Shaping a nanobody against a TonB family protein

Let's begin with a phenylalanine. It sits on a loop of our target, a TonB family protein from Cellvibrionales, and shares the binding site with valine-rich strands. Whenever I describe a structure or an effect on binding, I mean something computed, not measured.

Here is the target: MRKLVSCFSSLLMLFSYSVYAREFCEDEVPIKSVPPAYPRIESPVGHSGYVVIEFIIDYKGEVTSPKVVVAVSEPTGRFAEPFAEAAIAALNQWSYEPRQIACESSQKFVFELTE

And here is the starting nanobody: QVQLQESGGGSVQPGGSLTLSCAASGYTSGRRSIGWFRQAPGKENEGVAAIFPGVDVTTYADSVKGRFTISRDNAKDTVYLRMNSLKPEDTAIYYCASGVNWASGGYSGKYWGQGTQVTVSS

Folding the sequences together gives this model.
């Protein structure tokens, strides 16, 4: 009698955990990608930097819920927000293989101006 | 659900070193961003360092660049903060956090540990 109650409780715990867990993407490669456009901002010096965006690849292979988590601009911070905006605009045009379960992913975008 | 446990705090003399550890547990926790934050008495919480494993990015506050190093041990789901050349102004409670946002001049985390004290004094 007591052992049946214990087994039932353990099964419910495992089921509950599976229902609420969101998977991280493994090594998803986009099937469509475009680079970000370098921002058109007048400046006496070129700026370089990078942006990290966290997002979700949904079951259709589309990018959803993008969130900028790092934005770096050098030699000054002036381009951090423009770089972030350009990176989001590019990422929103990306797509991936459709999948059964949405997964969490992240992407680094590098901005370089060689002149 | 993520659980975070800091360790490695203590007292050292100026110029000394300490290594803090943040043990993270939870489903797929090794893929989540982890950061170190600190709060000195009477001061606001500030970001110290963060690691974003999915994109191999580490970042640091200017006040600790060149002195502190953040790293991760994938096998143990542990993130380390090695602190060298410690100064009295590094005295604070150090917290680890996951789900880190380092952008926009505001540093924040989604889940927090309970903190570990670091004291740098003669």
């Amino acid at each position: 009698m007591r052992k049946l109650v214990s087994c039932f409780s353990s099964l419910l715990m495992l089921f509950s955990y599976s229902v609420y867990a969101r998977e991280f993407c493994e090594d998803e490669v986009p099937i469509k990608s475009v680079p970000p456009a370098y921002p058109r901002i007048e400046s006496p010096v070129g700026h370089s930097g990078y942006v990290v965006i966290e997002f979700i690849i949904d079951y259709k292979g589309e990018v959803t819920s993008p969130k900028v988590v790092v934005a770096v601009s050098e030699p000054t911070g002036r381009f951090a927000e423009p770089f972030a905006e350009a990176a989001i605009a590019a990422l929103n045009q990306w797509s991936y293989e459709p999948r059964q379960i949405a997964c969490e992913s992240s992407q680094k975008f590098v901005f370089e101006l060689t002149e | 659900q993520v659980q975070l446990q800091e360790s490695g705090g203590g007292s050292v003399q100026p110029g000394g070193s300490l290594t803090l550890s943040c043990a993270a547990s939870g489903y797929t926790s090794g893929r989540r961003s982890i950061g170190w934050f600190r709060q000195a008495p009477g001061k606001e919480n500030e970001g110290v360092a963060a690691i974003f494993p999915g994109v191999d990015v580490t970042t640091y506050a200017d006040s600790v660049k060149g002195r502190f190093t953040i790293s991760r041990d994938n096998a143990k789901d542990t993130v380390y903060l090695r602190m060298n050349s410690l100064k009295p102004e590094d005295t604070a409670i150090y917290y680890c956090a996951s789900g880190v946002n380092w952008a926009s001049g505001g540093y924040s985390g989604k889940y927090w540990g309970q903190g570990t004290q670091v004291t740098v004094s003669s």

Numbering is sequential along each chain, not an antibody scheme. The binder's CDR1 loop rests on that phenylalanine, target Phe24. CDR2 lies across the strands, and CDR3 hydrogen-bonds to the backbone of target Val69. Each mutant is built on and compared with the best design so far, the incumbent.

We start with V100T+N101R+A103Q, and predicted binding is greatly reduced. In CDR3, Ala103 had nestled against target Val68, Val69 and Val70. Longer polar side chains may suit that greasy strand poorly, but there is no reliable pose to inspect.

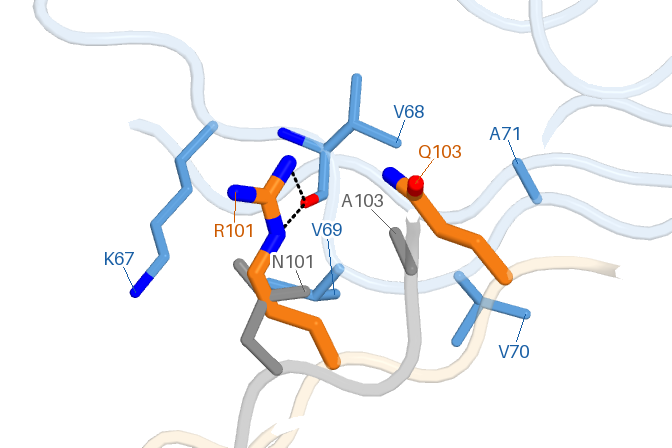
A103Q and N101R beside target Lys67 through Ala71, with old side chains gray, new ones orange and target residues blue. Only one of the repeated predictions is pictured each time, with dashes for its possible hydrogen bonds; some don't hold up in repeat predictions, and the text doesn't count them.

With R31S+W102F+A103N, predicted binding is essentially unchanged, so the incumbent stays. The pose shifts, and binder Phe102 gains contact with target Val72 and a backbone hydrogen bond to Ala71. Meanwhile binder position 31 lets go of target Phe24, and position 103 leaves the valines. Gains and losses may cancel.

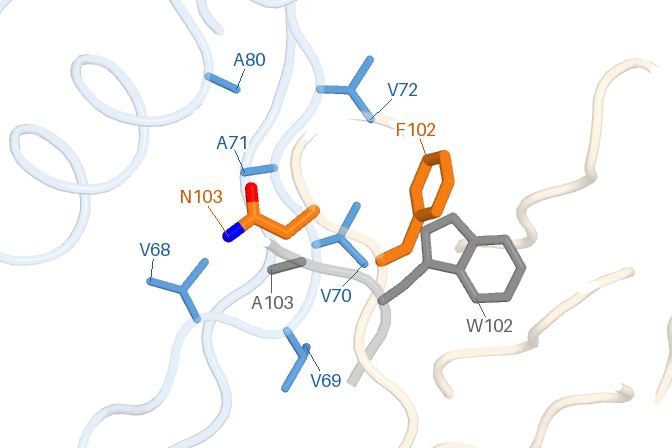
W102F and A103N near target Val68 through Val72.

R31K+G99R+S104D comes out ahead in the prediction and becomes the incumbent. Binder Lys31 preserves the arginine's contact with target Phe24 and its hydrogen bond to the Cys25 backbone. In CDR3, Arg99 forms a salt bridge with target Glu104 where glycine offered nothing, while Asp104 has no steady partner. The charge pair may explain the gain, though it is not tested alone.

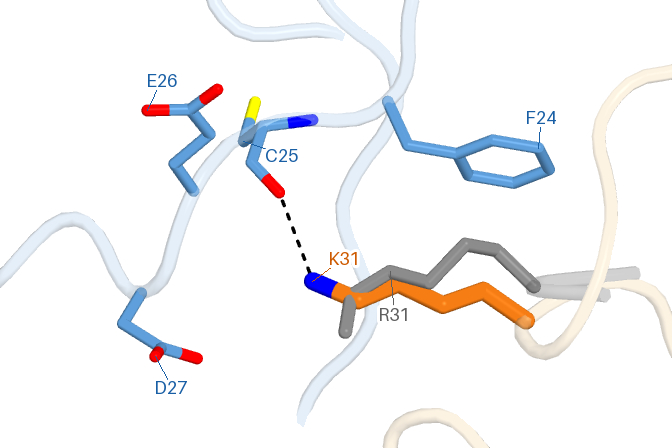
R31K beside target Phe24 through Asp27.

For S33D+F52L+G54K, predicted affinity is lower. In CDR2, Leu52 trades target Val69 for Val52, and Lys54 pairs with target Glu28. But binder Asp33 puts a negative charge near target Glu54, a likely repulsion. The incumbent's salt bridge from Arg32 to target Glu104 also disappears, as does the bond to target Cys25.

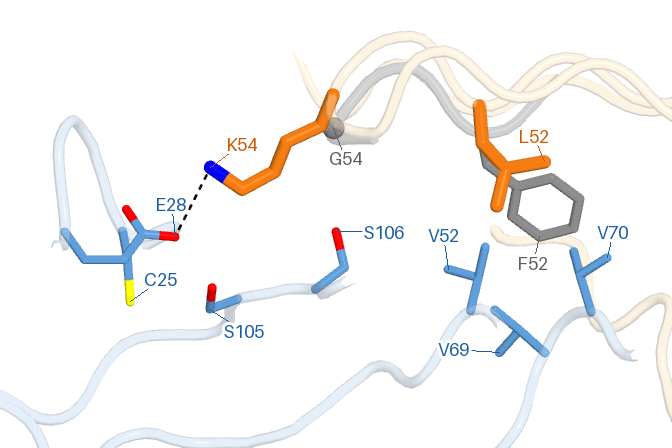
F52L and G54K with target Glu28, Val52, Val69 and Val70.

The calculation strongly disfavors F52D+V57D+N101M, which has no dependable placement. Binder Phe52 had covered target Val69 and Val70, and binder Val57 had met target Tyr50, Val52 and Lys108. Burying carboxylates on that largely nonpolar surface is probably costly.

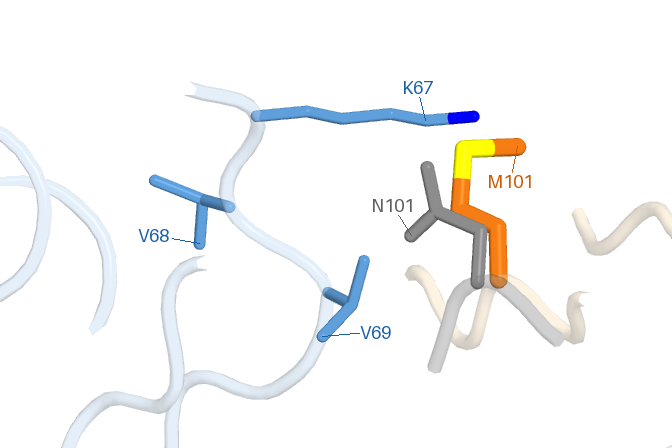
N101M laid onto the earlier pose, near target Lys67, Val68 and Val69.

K31V+R32K is predicted to diminish binding. In CDR1, Val31 loses target Phe24 and Cys25, while Lys32 keeps target Phe24 but drops the bridge to Glu104. Both side chains are shorter, so reach may matter here.

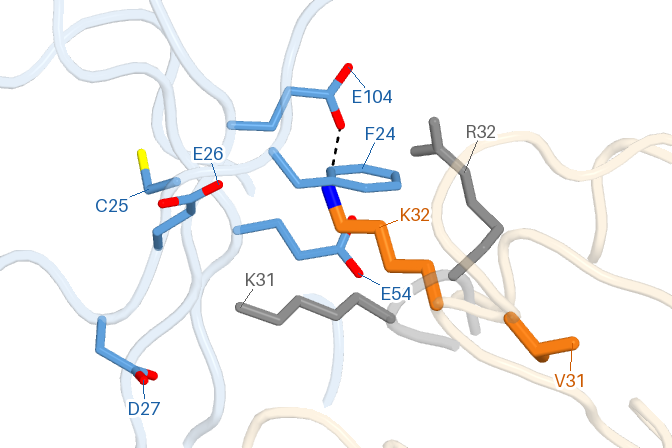
R32K and K31V with target Phe24, Cys25 and Glu104.

Now take R32M+F52M, where predicted affinity is far lower and no convincing pose emerges. Methionine supplies neither the charge that binder Arg32 offered target Glu104 nor the ring that binder Phe52 laid on the valines. Either loss could contribute.

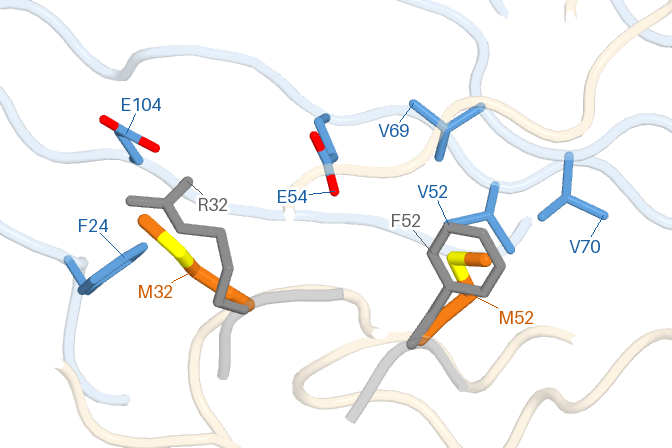
F52M and R32M with target Phe24, Val69, Val70 and Glu104.

S33N+W102K falls far behind in the prediction. Binder Ser33 had only grazed target Glu54, and binder Trp102 had bonded to target Val69 through its backbone. Lysine could make that bond too, so perhaps the ring steadies the loop, but the mutant's pose is too uncertain to tell.

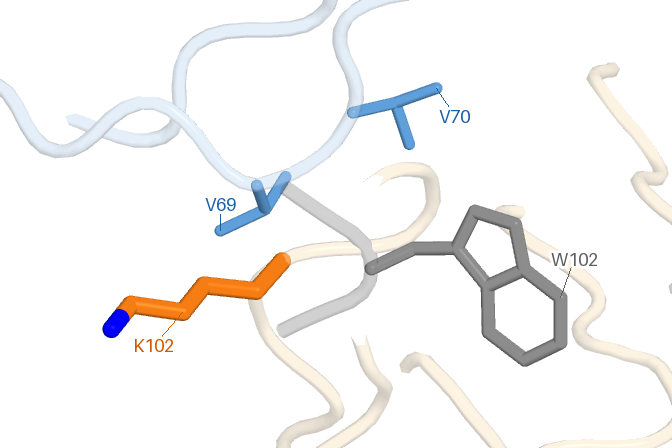
W102K laid onto the earlier pose, beside target Val69 and Val70.

N101T+W102F leaves predicted binding about the same and is not kept. Binder position 101 moves from target Lys67 to Val69, and binder Phe102 again reaches target Ala71 and Val72. Possibly offsetting this, the binder's Arg99 loses its salt bridge, and its Thr59 and Ala103 lose target Val70 and Val68, respectively.

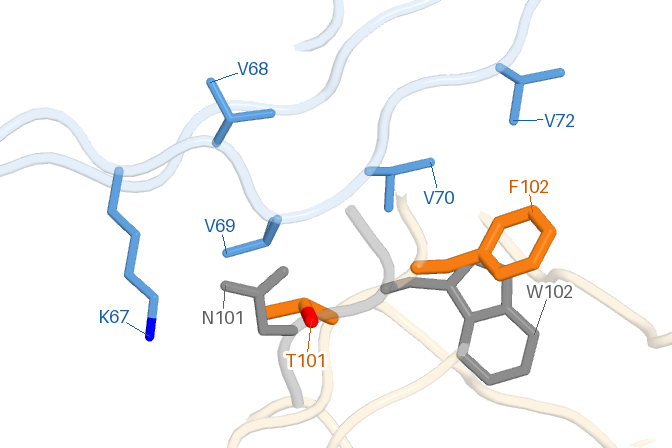
W102F and N101T near target Lys67, Val69 and Val72.

With R32T+N101P, predicted binding is sharply reduced, and the complex cannot be placed reliably. Threonine removes the charge facing target Glu104. Proline replaces an asparagine that touched target Lys67, and it may distort CDR3 just where the backbones pair.

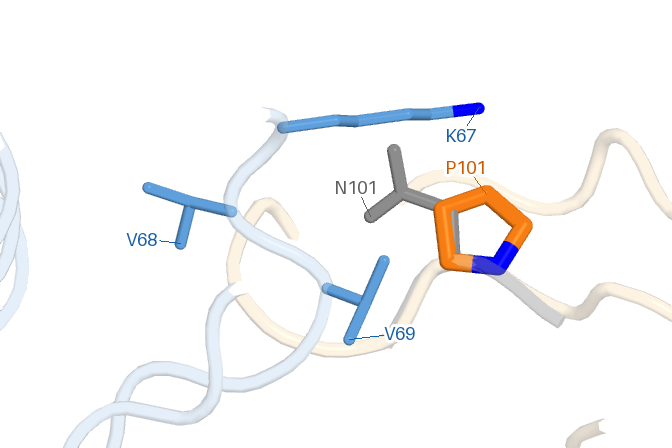
N101P laid onto the earlier pose, beside target Lys67, Val68 and Val69.

T59W+V100F is heavily disfavored by the calculation. Binder Thr59 had rested on target Val70, and binder Val100 had brushed target Val69. Large rings may crowd that strand, although we have no trustworthy pose to confirm it.

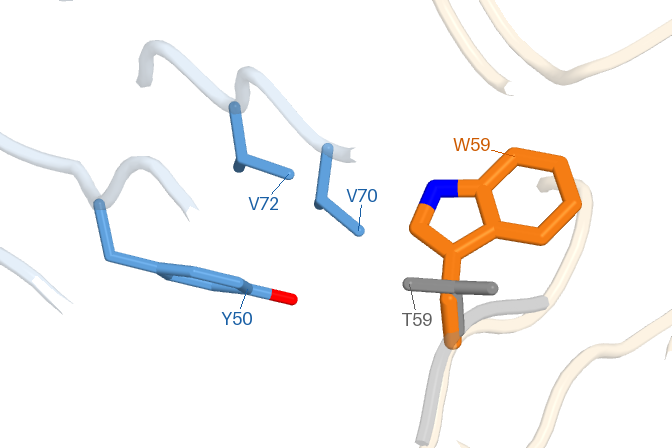
T59W laid onto the earlier pose, near target Tyr50, Val70 and Val72.

Next comes S33G+F52L+A103D, with much lower predicted affinity and no settled pose. The binder gives up a small side chain near target Glu54 and a ring on the valines, and puts a charge where Ala103 met Val68 through Val70 of the target. That buried charge is a plausible cause, but the changes cannot be separated.

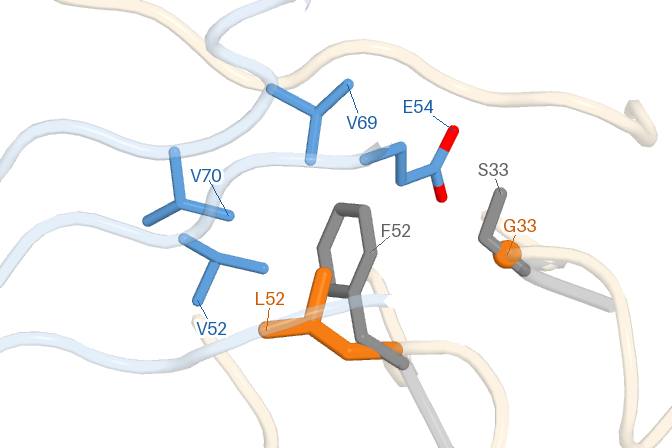
F52L and S33G laid onto the earlier pose, with target Val52, Glu54, Val69 and Val70.

R99G+W102Y+A103I comes out about level in the prediction, so the incumbent holds. Binder Tyr102 reaches target Ala71 and Val72, binder Ile103 spans target Val68 through Ala71, and binder Asp104 bonds to the target's Ala71 backbone. However, glycine at 99 gives up the bridge to target Glu104, which may offset those gains.

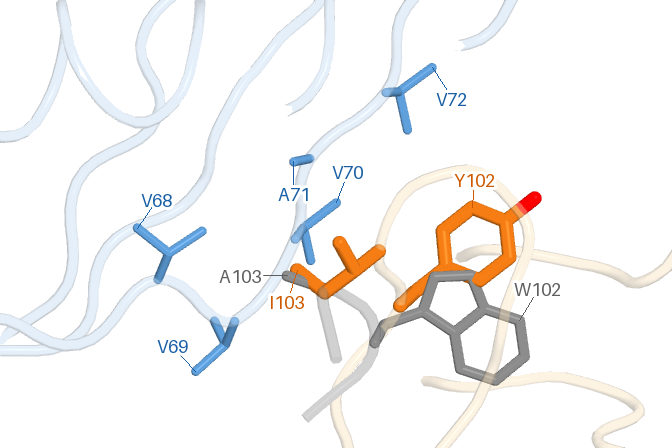
A103I and W102Y along target Val68 through Val72.

F52W+N101T+W102Y is predicted to boost binding, and we carry it forward. Binder Trp52 keeps target Val70, while binder Thr101 moves onto target Val69. Binder Tyr102 adds the backbone bond to target Ala71 and leans on Val72, although binder Ala103 loses its grip on the strand. Since N101T+W102F was neutral, the larger ring at 52, the tyrosine hydroxyl or both probably matter.

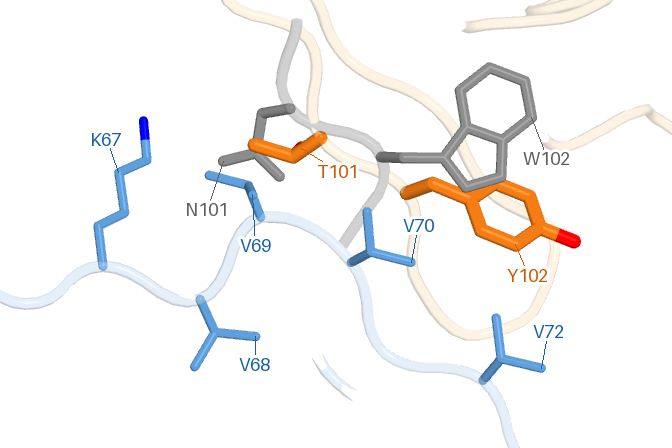
W102Y and N101T near target Lys67, Val69 and Val72.

For S33H+A103Y, predicted binding is greatly reduced. Binder His33 only skims target Glu54, as serine did. Binder Tyr103 meets target Val68 and Ala71 and hydrogen-bonds to Glu81, where alanine had hardly touched anything. Binder Arg99 loses its salt bridge, but the contacts do not explain so large a drop.

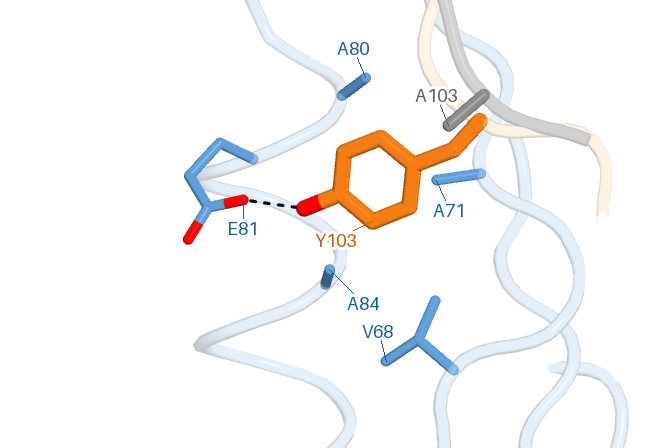
A103Y among target Val68, Ala71, Ala80, Glu81 and Ala84.

A103I+S108T is favored by the calculation and takes over as incumbent. Binder Ile103 covers target Val68 through Ala71, and binder Asp104 gains a backbone bond to target Ala71 and contact with Gly77 and Ala80. Binder position 108 has no steady contact before or after. The likelier contributor is therefore isoleucine, whose branched hydrocarbon suits the valines.

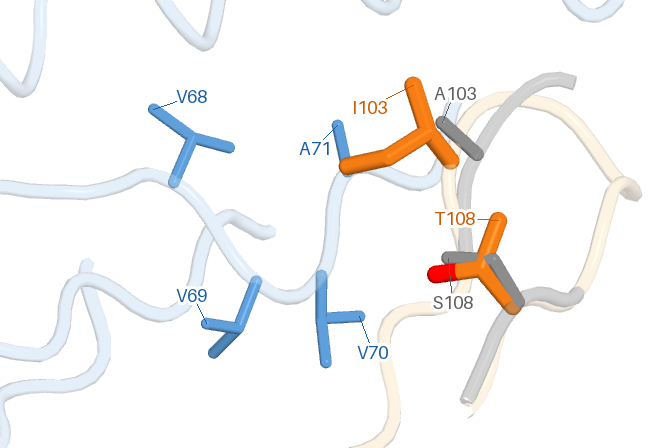
A103I and S108T, with target Val68 through Ala71.

With R32A+V57L, predicted affinity hardly moves, and the incumbent stays. Binder Ala32 still touches target Phe24 but cannot bridge to Glu104, and binder Leu57 keeps target Tyr50 while trading Lys108 for Val70. A new salt bridge from binder Arg99 to target Glu54 may compensate.

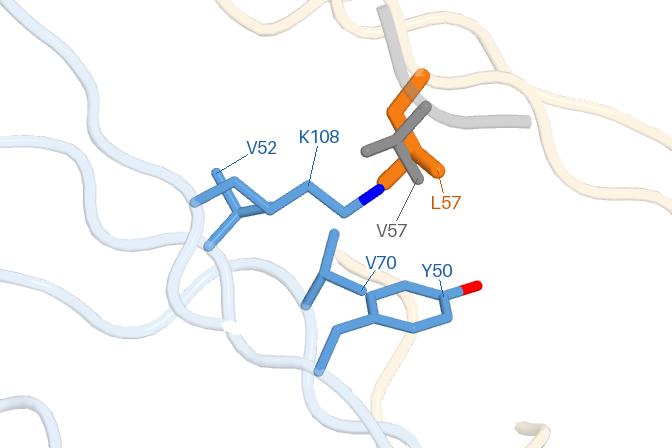
V57L among target Tyr50, Val52, Val70 and Lys108.

So the best design carries R31K+F52W+G99R+N101T+W102Y+A103I+S104D+S108T. Its predicted binding is greatly improved over the start, and its interface is modelled with confidence.

Here is its sequence: QVQLQESGGGSVQPGGSLTLSCAASGYTSGKRSIGWFRQAPGKENEGVAAIWPGVDVTTYADSVKGRFTISRDNAKDTVYLRMNSLKPEDTAIYYCASRVTYIDGGYTGKYWGQGTQVTVSS

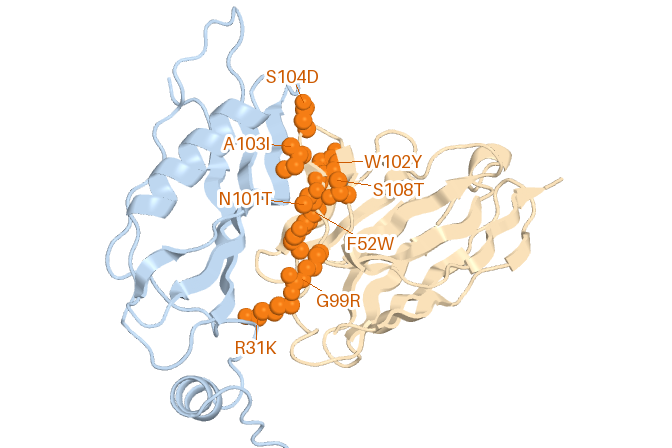
The final complex, with the target pale blue, the binder pale orange and side chains that differ from the start as orange spheres.

What, then, does this target want? The predictions favor a CDR3 that pairs its backbone with target Val69 and Ala71 and covers the nonpolar side chains around them. On the binder, that means threonine at 101, an aromatic ring such as tyrosine at 102 and isoleucine at 103, with the backbone of 104 extending the pairing. In CDR2, they favor a large aromatic at 52 over target Val70, with nonpolar residues kept at binder positions 55 and 57.

In CDR1, they favor long, positive side chains at 31 and 32, which lie on target Phe24 and reach its acidic neighbors Asp27 and Glu104, though the charge at 32 can be spared in at least one combination. Judging from changes made together, the things to avoid are acids against the target's valines or near its Glu54, proline or lysine in the binder's strand-pairing stretch, and bulky rings at binder positions 59, 100 and 103.